Target, a STAS/SEC14 domain-containing protein: MSTDDFHICSTSDVLLLTFDEDWALDGYKNRFGESLLEHAKEFNDKKWAVIDDISNWPIKIPEEMEMCNELATRCVEKGFRHCAVCGQEYAISKWMMNKVIPNKVEIAYFDSLSEAKNWLSSLGYNTNFQ

Starting binder, a nanobody (VHH): QVQLAETGGGLVQPGGARTLSCAASESISSFNGLGWYRQAPGKPRELVAEIRSSGKIIYGDSLKGRFTISRDNAANTVNLQMNNLAPEDTALYYCNAIRFEGDDLKFYWGQGTQVTVSS

Modelled complex:
Amino acid sequence: MSTDDFHICSTSDVLLLTFDEDWALDGYKNRFGESLLEHAKEFNDKKWAVIDDISNWPIKIPEEMEMCNELATRCVEKGFRHCAVCGQEYAISKWMMNKVIPNKVEIAYFDSLSEAKNWLSSLGYNTNFQ
Amino acid sequence: QVQLAETGGGLVQPGGARTLSCAASESISSFNGLGWYRQAPGKPRELVAEIRSSGKIIYGDSLKGRFTISRDNAANTVNLQMNNLAPEDTALYYCNAIRFEGDDLKFYWGQGTQVTVSS
């Protein structure tokens, strides 16, 4: 049984991020950020990508977005280059991700996980999760 | 200028219930999202509940089932029903509304209403 309300699955160069319905980013309990960076170490600074399923994300307030931007910046330093976003309410999701994700990362938006996987696969990433 | 006003705070015994209400100076249907946040001393603000224009409701960690957010279009309020309150629920509770104004998402906040659960 997981003690976390978020889940990170990996391939050789992609992280799939999913969140439970009751997940909330907590600025003083940044277990997600620590877990994400620990997974990213396994890529040894080579290029990697994220599939970010934000269907259950709450709307982020500005201070939470600043925390997310800091995390994303650290990920870019470790080889993060492509982000496939799955989520409803595209206008809010797009606005938040544009504030959070550094310009060096290419972002694309999809209705489904399947479409997100197809896009990353077309870029040469391994989207075969165990 | 959008104004949000919270009411319903106060002192509550453990196990008690309370309803918070947030009145808006503009139609609540004009917002892309409405919600409640809370802040205990020395901690960052955290999500309690939000309701999006799509109707999707998201609750903060471990609050689903105890807390219920709802809209009252006739009263033009956003309400938070809190049940089975415990000392850890003691906080300043803020109403929040968000809306696109041009290309920017604007965040609006009330002044907050204090809920104190006696230990």

The site centred on the target loop from Ser55 to Ile61 and nearby helical residues, including Pro62, Glu63, Ala91, Ile92 and Trp95. The nanobody's CDR2 lay along the loop, CDR3 reached from the loop to Trp95, and framework residues added packing and salt bridges. Numbering is sequential along each chain and follows no antibody scheme. All structures and binding effects were computed, not measured, and may be mistaken.

Each candidate was built on the reference, meaning the best design so far, which was initially the starting nanobody. Substitutions always refer to the binder.

Relative to the reference, L105A was predicted to weaken the association with the target. Leu105 in CDR3 had rested against target Trp95. Alanine still reached that ring, but binder Phe107 lost contact with target Met65. A methyl group probably covered the broad indole less well, and leucine was retained.

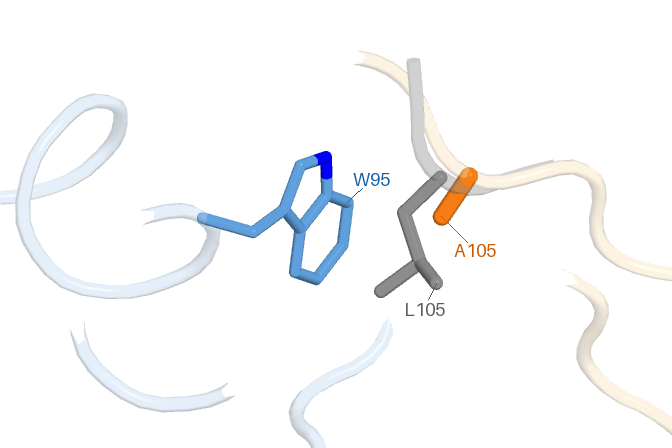
L105A beside target Trp95, with the old side chain in gray, the new one in orange and the target residue in blue. Only one of the repeated predictions is pictured each time, with dashes for its possible hydrogen bonds; the text follows the consensus of the predictions, so the two can differ.

With D104E, the modelled binder gripped the target about as well as the reference. Asp104 in CDR3 had only grazed target Trp95, whereas the longer glutamate formed a salt bridge with target Lys99. Surface ion pairs often yield little because water competes for both charges, which may explain the result. The substitution was not kept.

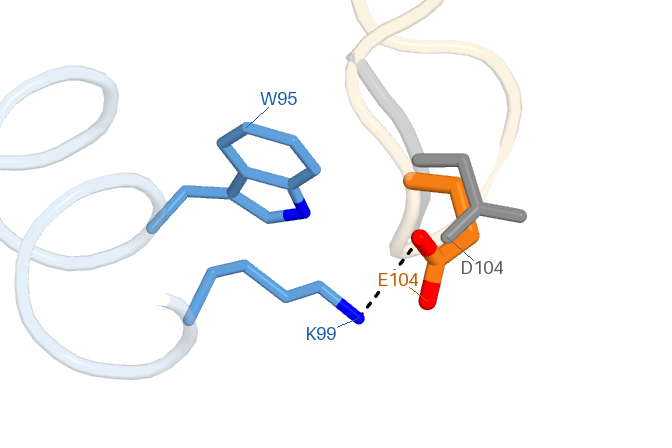
D104E with target Trp95 and Lys99.

Engineered into the reference, R52G+Y59F+D103S+F107P greatly loosened predicted binding. The candidate could not be placed reliably and was dropped, leaving only the old contacts as clues. Arg52 in CDR2 had hydrogen-bonded to the backbone of target Trp57, leaned on Ile59 and paired with Glu89. Phe107 in CDR3 had nestled among target Lys60, Ile61, Pro62, Met65 and Trp95. Losing these large side chains plausibly mattered more than changing the peripheral binder residues Tyr59 and Asp103.

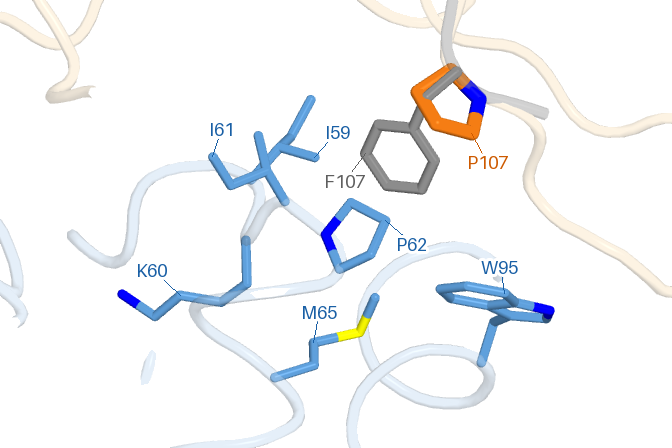
F107P laid onto the reference pose, among target Ile59 to Pro62, Met65 and Trp95.

According to the prediction, N32F+E50M+R52F+F100L bound far worse than the reference. No dependable complex emerged, and the set was discarded. Glu50 and Arg52 in CDR2 had hydrogen-bonded to the target loop's backbone, which the side chains of methionine and phenylalanine cannot replicate. Phe100 in CDR3 had covered target Ala91, Ile92 and Trp95, while Asn32 in CDR1 had just brushed Ile92. The individual effects could not be separated.

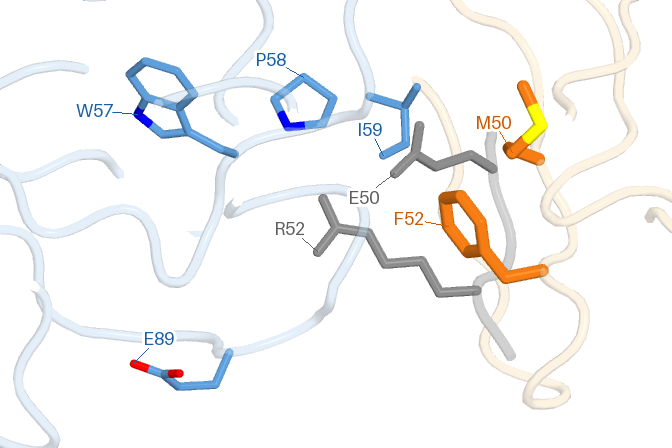
R52F and E50M near target Trp57, Pro58, Ile59 and Glu89.

Relative to the reference, G33A+R52K+F100Q+G102D left the computed association about the same. Binder Lys52 kept the bond to the target Trp57 backbone and traded contacts with Ile59 and Glu89 for a hydrogen bond to Gln88. Binder Gln100 merely skimmed target Ala91, Ala33 stayed marginal, and Asp102 found no lasting partner. Binder Lys56 also lost its bond to target Ser55, and Phe107 its contact with target Met65. The contacts did not explain why these losses were tolerated. The reference stood.

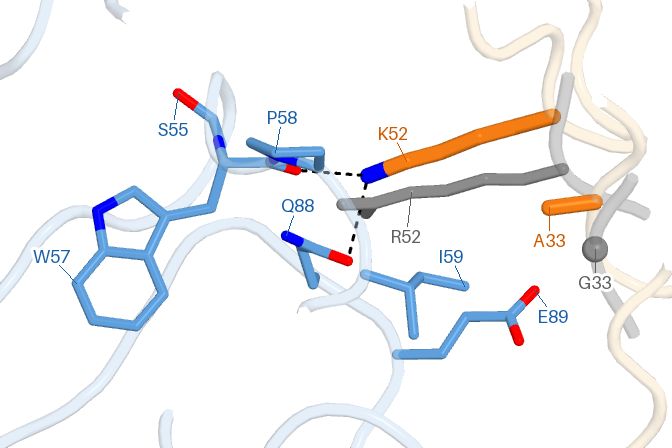
R52K and G33A with target Trp57, Ile59, Gln88 and Glu89.

With R52M+I98L+D104P+F107L, the binder was predicted to grip the target far worse. Its placement was uncertain, and it was not kept. Methionine lacked the hydrogen-bond donors of binder Arg52, and the leucines reshaped CDR3 side chains that had fitted against the target loop, including Ile98 against target Ile59. Proline may also have constrained CDR3.

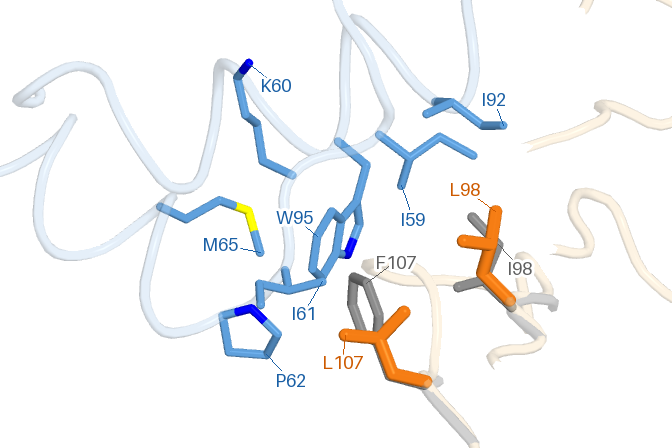
F107L and I98L laid onto the reference pose, near target Ile59, Ile61, Ile92 and Trp95.

Engineered into the reference, G33A+I57L+E101A+D104E tightened predicted binding. Binder Glu104 again paired with target Lys99, and Ala33 in CDR1 remained at the fringe of target Ile59. Binder positions 57 and 101 made no consistent target contact before or after. Since D104E alone had been neutral, the gain presumably involved the other substitutions, perhaps through loop shape or charge, though the contacts did not show how. This candidate became the reference, carrying all four forward.

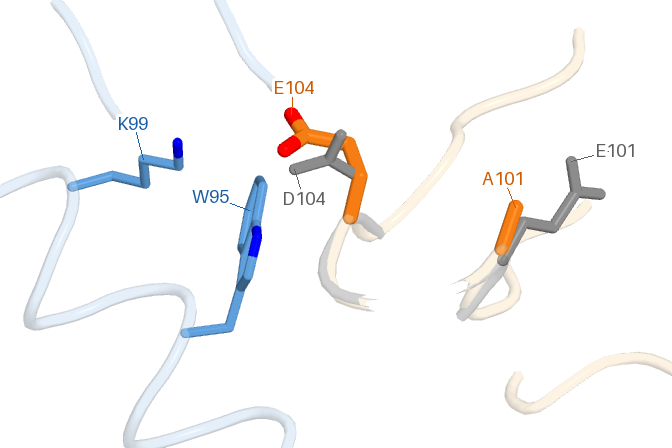
D104E and E101A with target Trp95 and Lys99.

According to the prediction, E50G+S54P+D103E+L105K bound far worse than the new reference. It gave no trustworthy structure and was set aside. Glycine removed a side chain that had lain against target Ile59, and lysine put a charge where leucine had met target Trp95. Either could have been costly. Binder Ser54 and Asp103 had made only glancing contacts, although proline might have distorted CDR2.

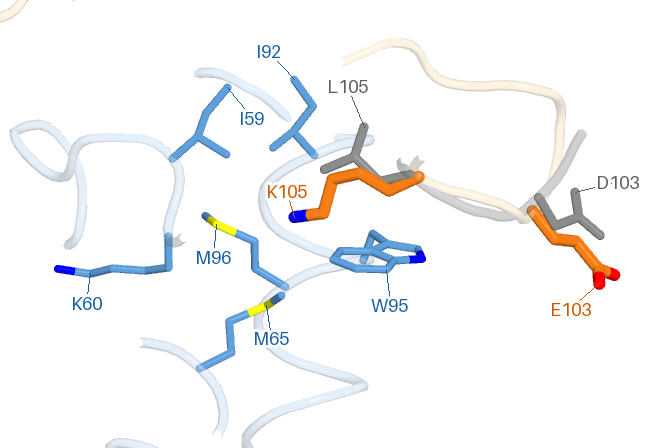
L105K and D103E laid onto the reference pose, near target Ile59, Met65, Trp95 and Met96.

Relative to the reference, I58F greatly strengthened the predicted association. Ile58 in CDR2 had met only target Pro58, while phenylalanine spread across Asn56, Trp57 and Pro58. Aromatic rings pack well against proline and flat peptide groups, so this broader coverage probably outweighed the lost contact between binder Pro44 and target Tyr28. The Phe58 candidate became the reference.

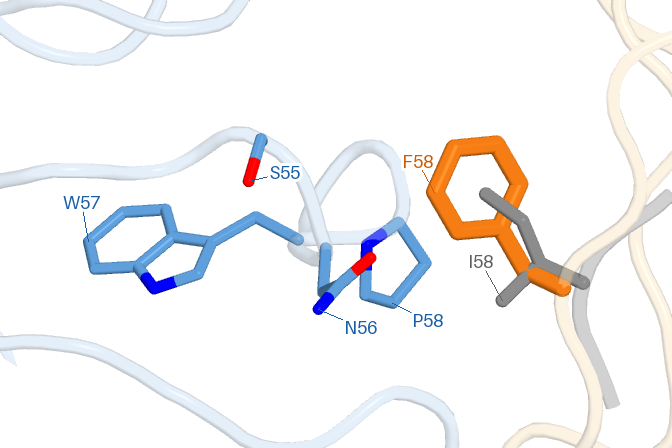
I58F against target Ser55, Asn56, Trp57 and Pro58.

With R52K, the modelled binder gripped the target worse. Lysine kept the hydrogen bonds to target Trp57 and Gln88 but lay against Pro58 instead of Ile59. Among other shifts, binder Lys56 gained a bond to target Asn56, and binder Lys64 lost its salt bridge to target Glu21. Arginine's flat guanidinium may have fitted the loop better here, although lysine had been tolerated earlier amid different substitutions. Arg52 stayed.

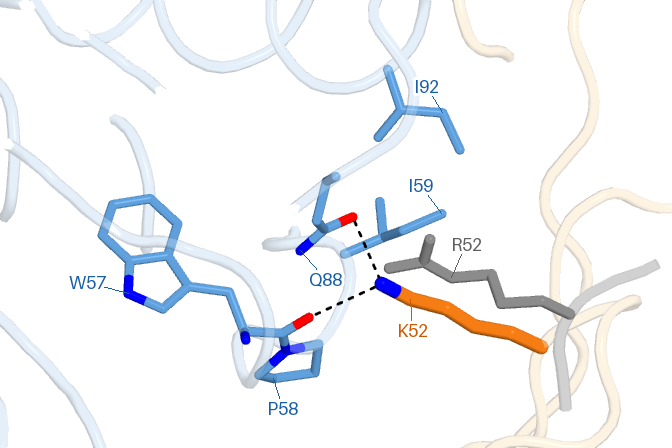
R52K with target Trp57, Pro58, Ile59 and Gln88.

Engineered into the reference, R52D+F58N+F100I+D103R sharply loosened computed binding. No reliable binding geometry was found, and the candidate was rejected. It reversed charges at binder positions 52 and 103 and removed the rings facing target Pro58 and Ile92. The earlier single substitutions made positions 52 and 58 likely contributors, without proving it.

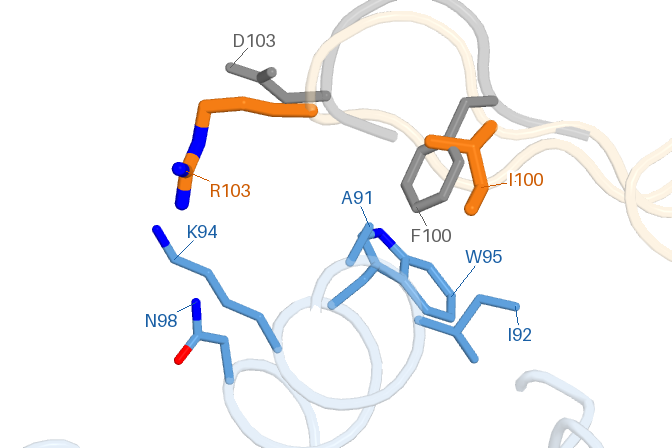
D103R and F100I laid onto the reference pose, near target Ala91, Ile92, Lys94 and Trp95.

According to the prediction, F58V+F100H+L105H+F107V bound far worse than the reference. This candidate also lacked a credible placement and was dropped. Small valines replaced the rings lying along the target loop, and more polar histidines replaced hydrophobic side chains beside target Trp95. Together they probably removed too much nonpolar packing.

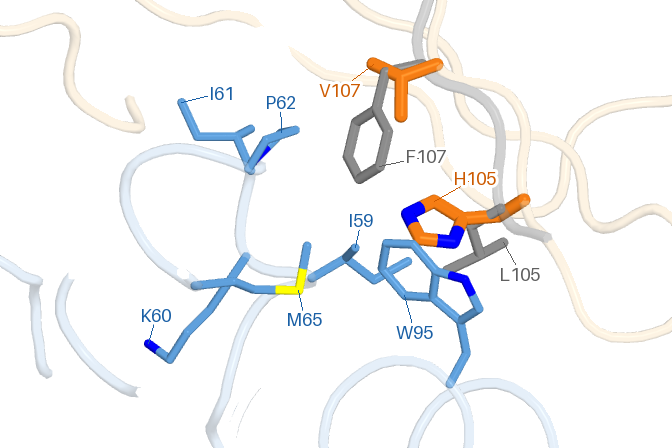
F107V and L105H laid onto the reference pose, among target Ile59 to Pro62 and Trp95.

Relative to the reference, F107L greatly weakened the predicted association. Leucine still met target Ile61 and Trp95 but no longer packed against Ile59, Lys60 or Pro62. Binder Glu50 lost its packing with target Ile59, and binder Glu104 its salt bridge to target Lys99. Hydrophobicity alone was apparently insufficient in a space that suited a broad, flat ring. Phe107 was retained.

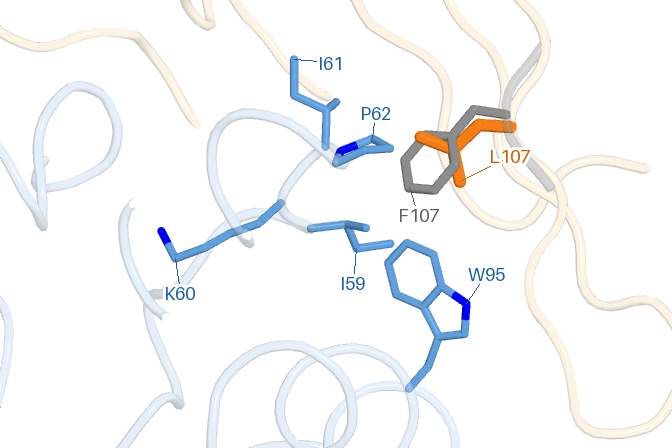
F107L with target Ile59, Lys60, Ile61, Pro62 and Trp95.

With E50L+R52Y+K56P+F100L, the binder was expected to grip the target far worse. Binder Leu50 lost the backbone hydrogen bond to target Ile59, Pro56 lost the one to target Ser55, and Leu100 scarcely reached target Ala91. Binder Tyr52 bonded to the backbone of target Trp57 and Ile59 but gave up Gln88, while framework Tyr37 gained contact with target Glu64. The new contacts apparently failed to offset the losses, and nothing was carried forward.

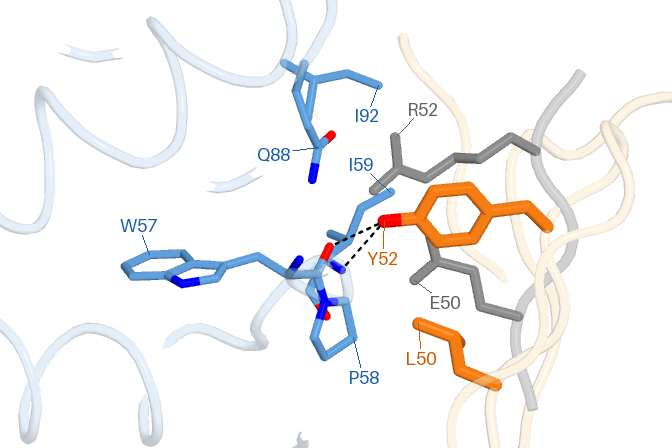
R52Y and E50L near target Trp57, Pro58, Ile59 and Gln88.

Engineered into the reference, Y59K roughly preserved predicted binding. Tyr59 in CDR2 had only brushed target Asp22, and lysine made similarly faint contact with Asp22, Trp23 and Ala24, forming no salt bridge. Despite some contact shifts elsewhere, the position seemed too peripheral to matter much. The reference was unchanged.

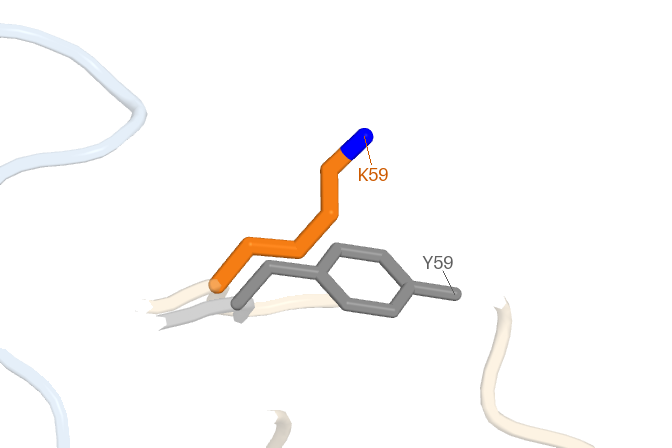
Y59K, with no target residue close enough to be drawn.

According to the prediction, R52K+I98V+D103G+E104D bound far worse than the reference. Binder Lys52 kept its bond to target Trp57 but lost Gln88 and shifted from Ile59 to Pro58. The shorter Asp104 still bonded to target Trp95 but no longer paired with Lys99. Binder Val98 stayed against target Ile59, though Leu105 lost that contact, and Gly103 remained marginal. R52K had been unfavorable alone, and the other substitutions may have compounded it. The set was not kept.

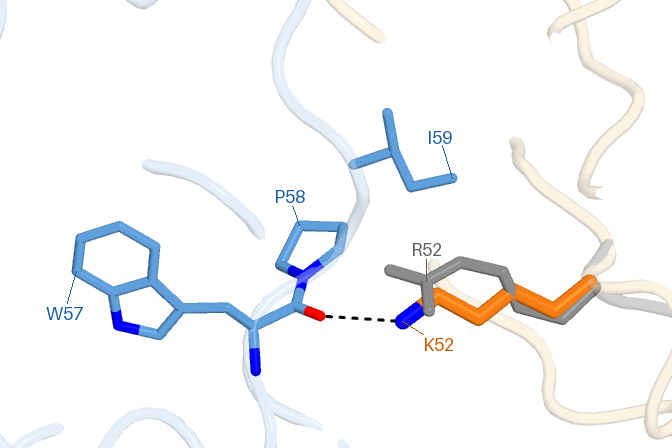
R52K with the reference binder laid onto the new pose, beside target Trp57, Pro58 and Ile59.

The best design carried G33A+I57L+I58F+E101A+D104E. It had a confidently modelled interface and was predicted to bind far better than the starting nanobody.

Final sequence: QVQLAETGGGLVQPGGARTLSCAASESISSFNALGWYRQAPGKPRELVAEIRSSGKLFYGDSLKGRFTISRDNAANTVNLQMNNLAPEDTALYYCNAIRFAGDELKFYWGQGTQVTVSS

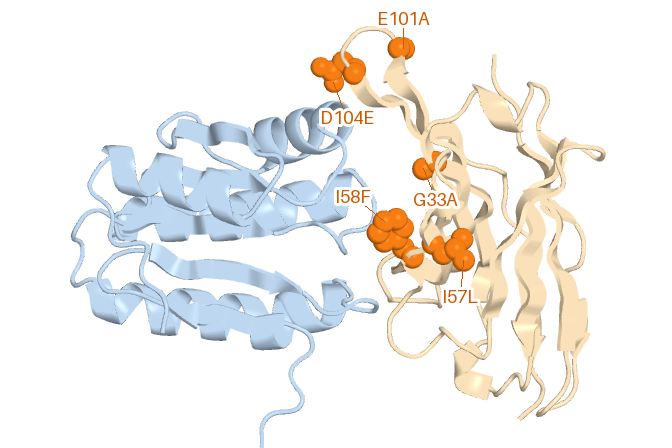
The whole final complex, with the target in pale blue, the binder in pale orange and side chains that differ from the start as orange spheres.

The predictions favored a binder that covered the target's Ser55 to Ile61 loop with aromatic rings and hydrogen-bonded to its backbone. Single substitutions gave the clearest support for binder Phe58 over target Asn56 to Pro58, and binder Phe107 between the loop and target Trp95. They also favored leucine over alanine at binder position 105 and arginine over lysine at 52.

Binder Tyr37, Glu50 and Lys56 supplied further backbone bonds, and Ile98 and Phe100 added nonpolar packing. None of these was tested alone, and glutamine was tolerated at 100 in one combination. Binder Glu104 reached target Lys99 but brought no predicted gain by itself. The predictions argued against shrinking the side chains at 58, 105 and 107, and against replacing several loop-binding residues at once.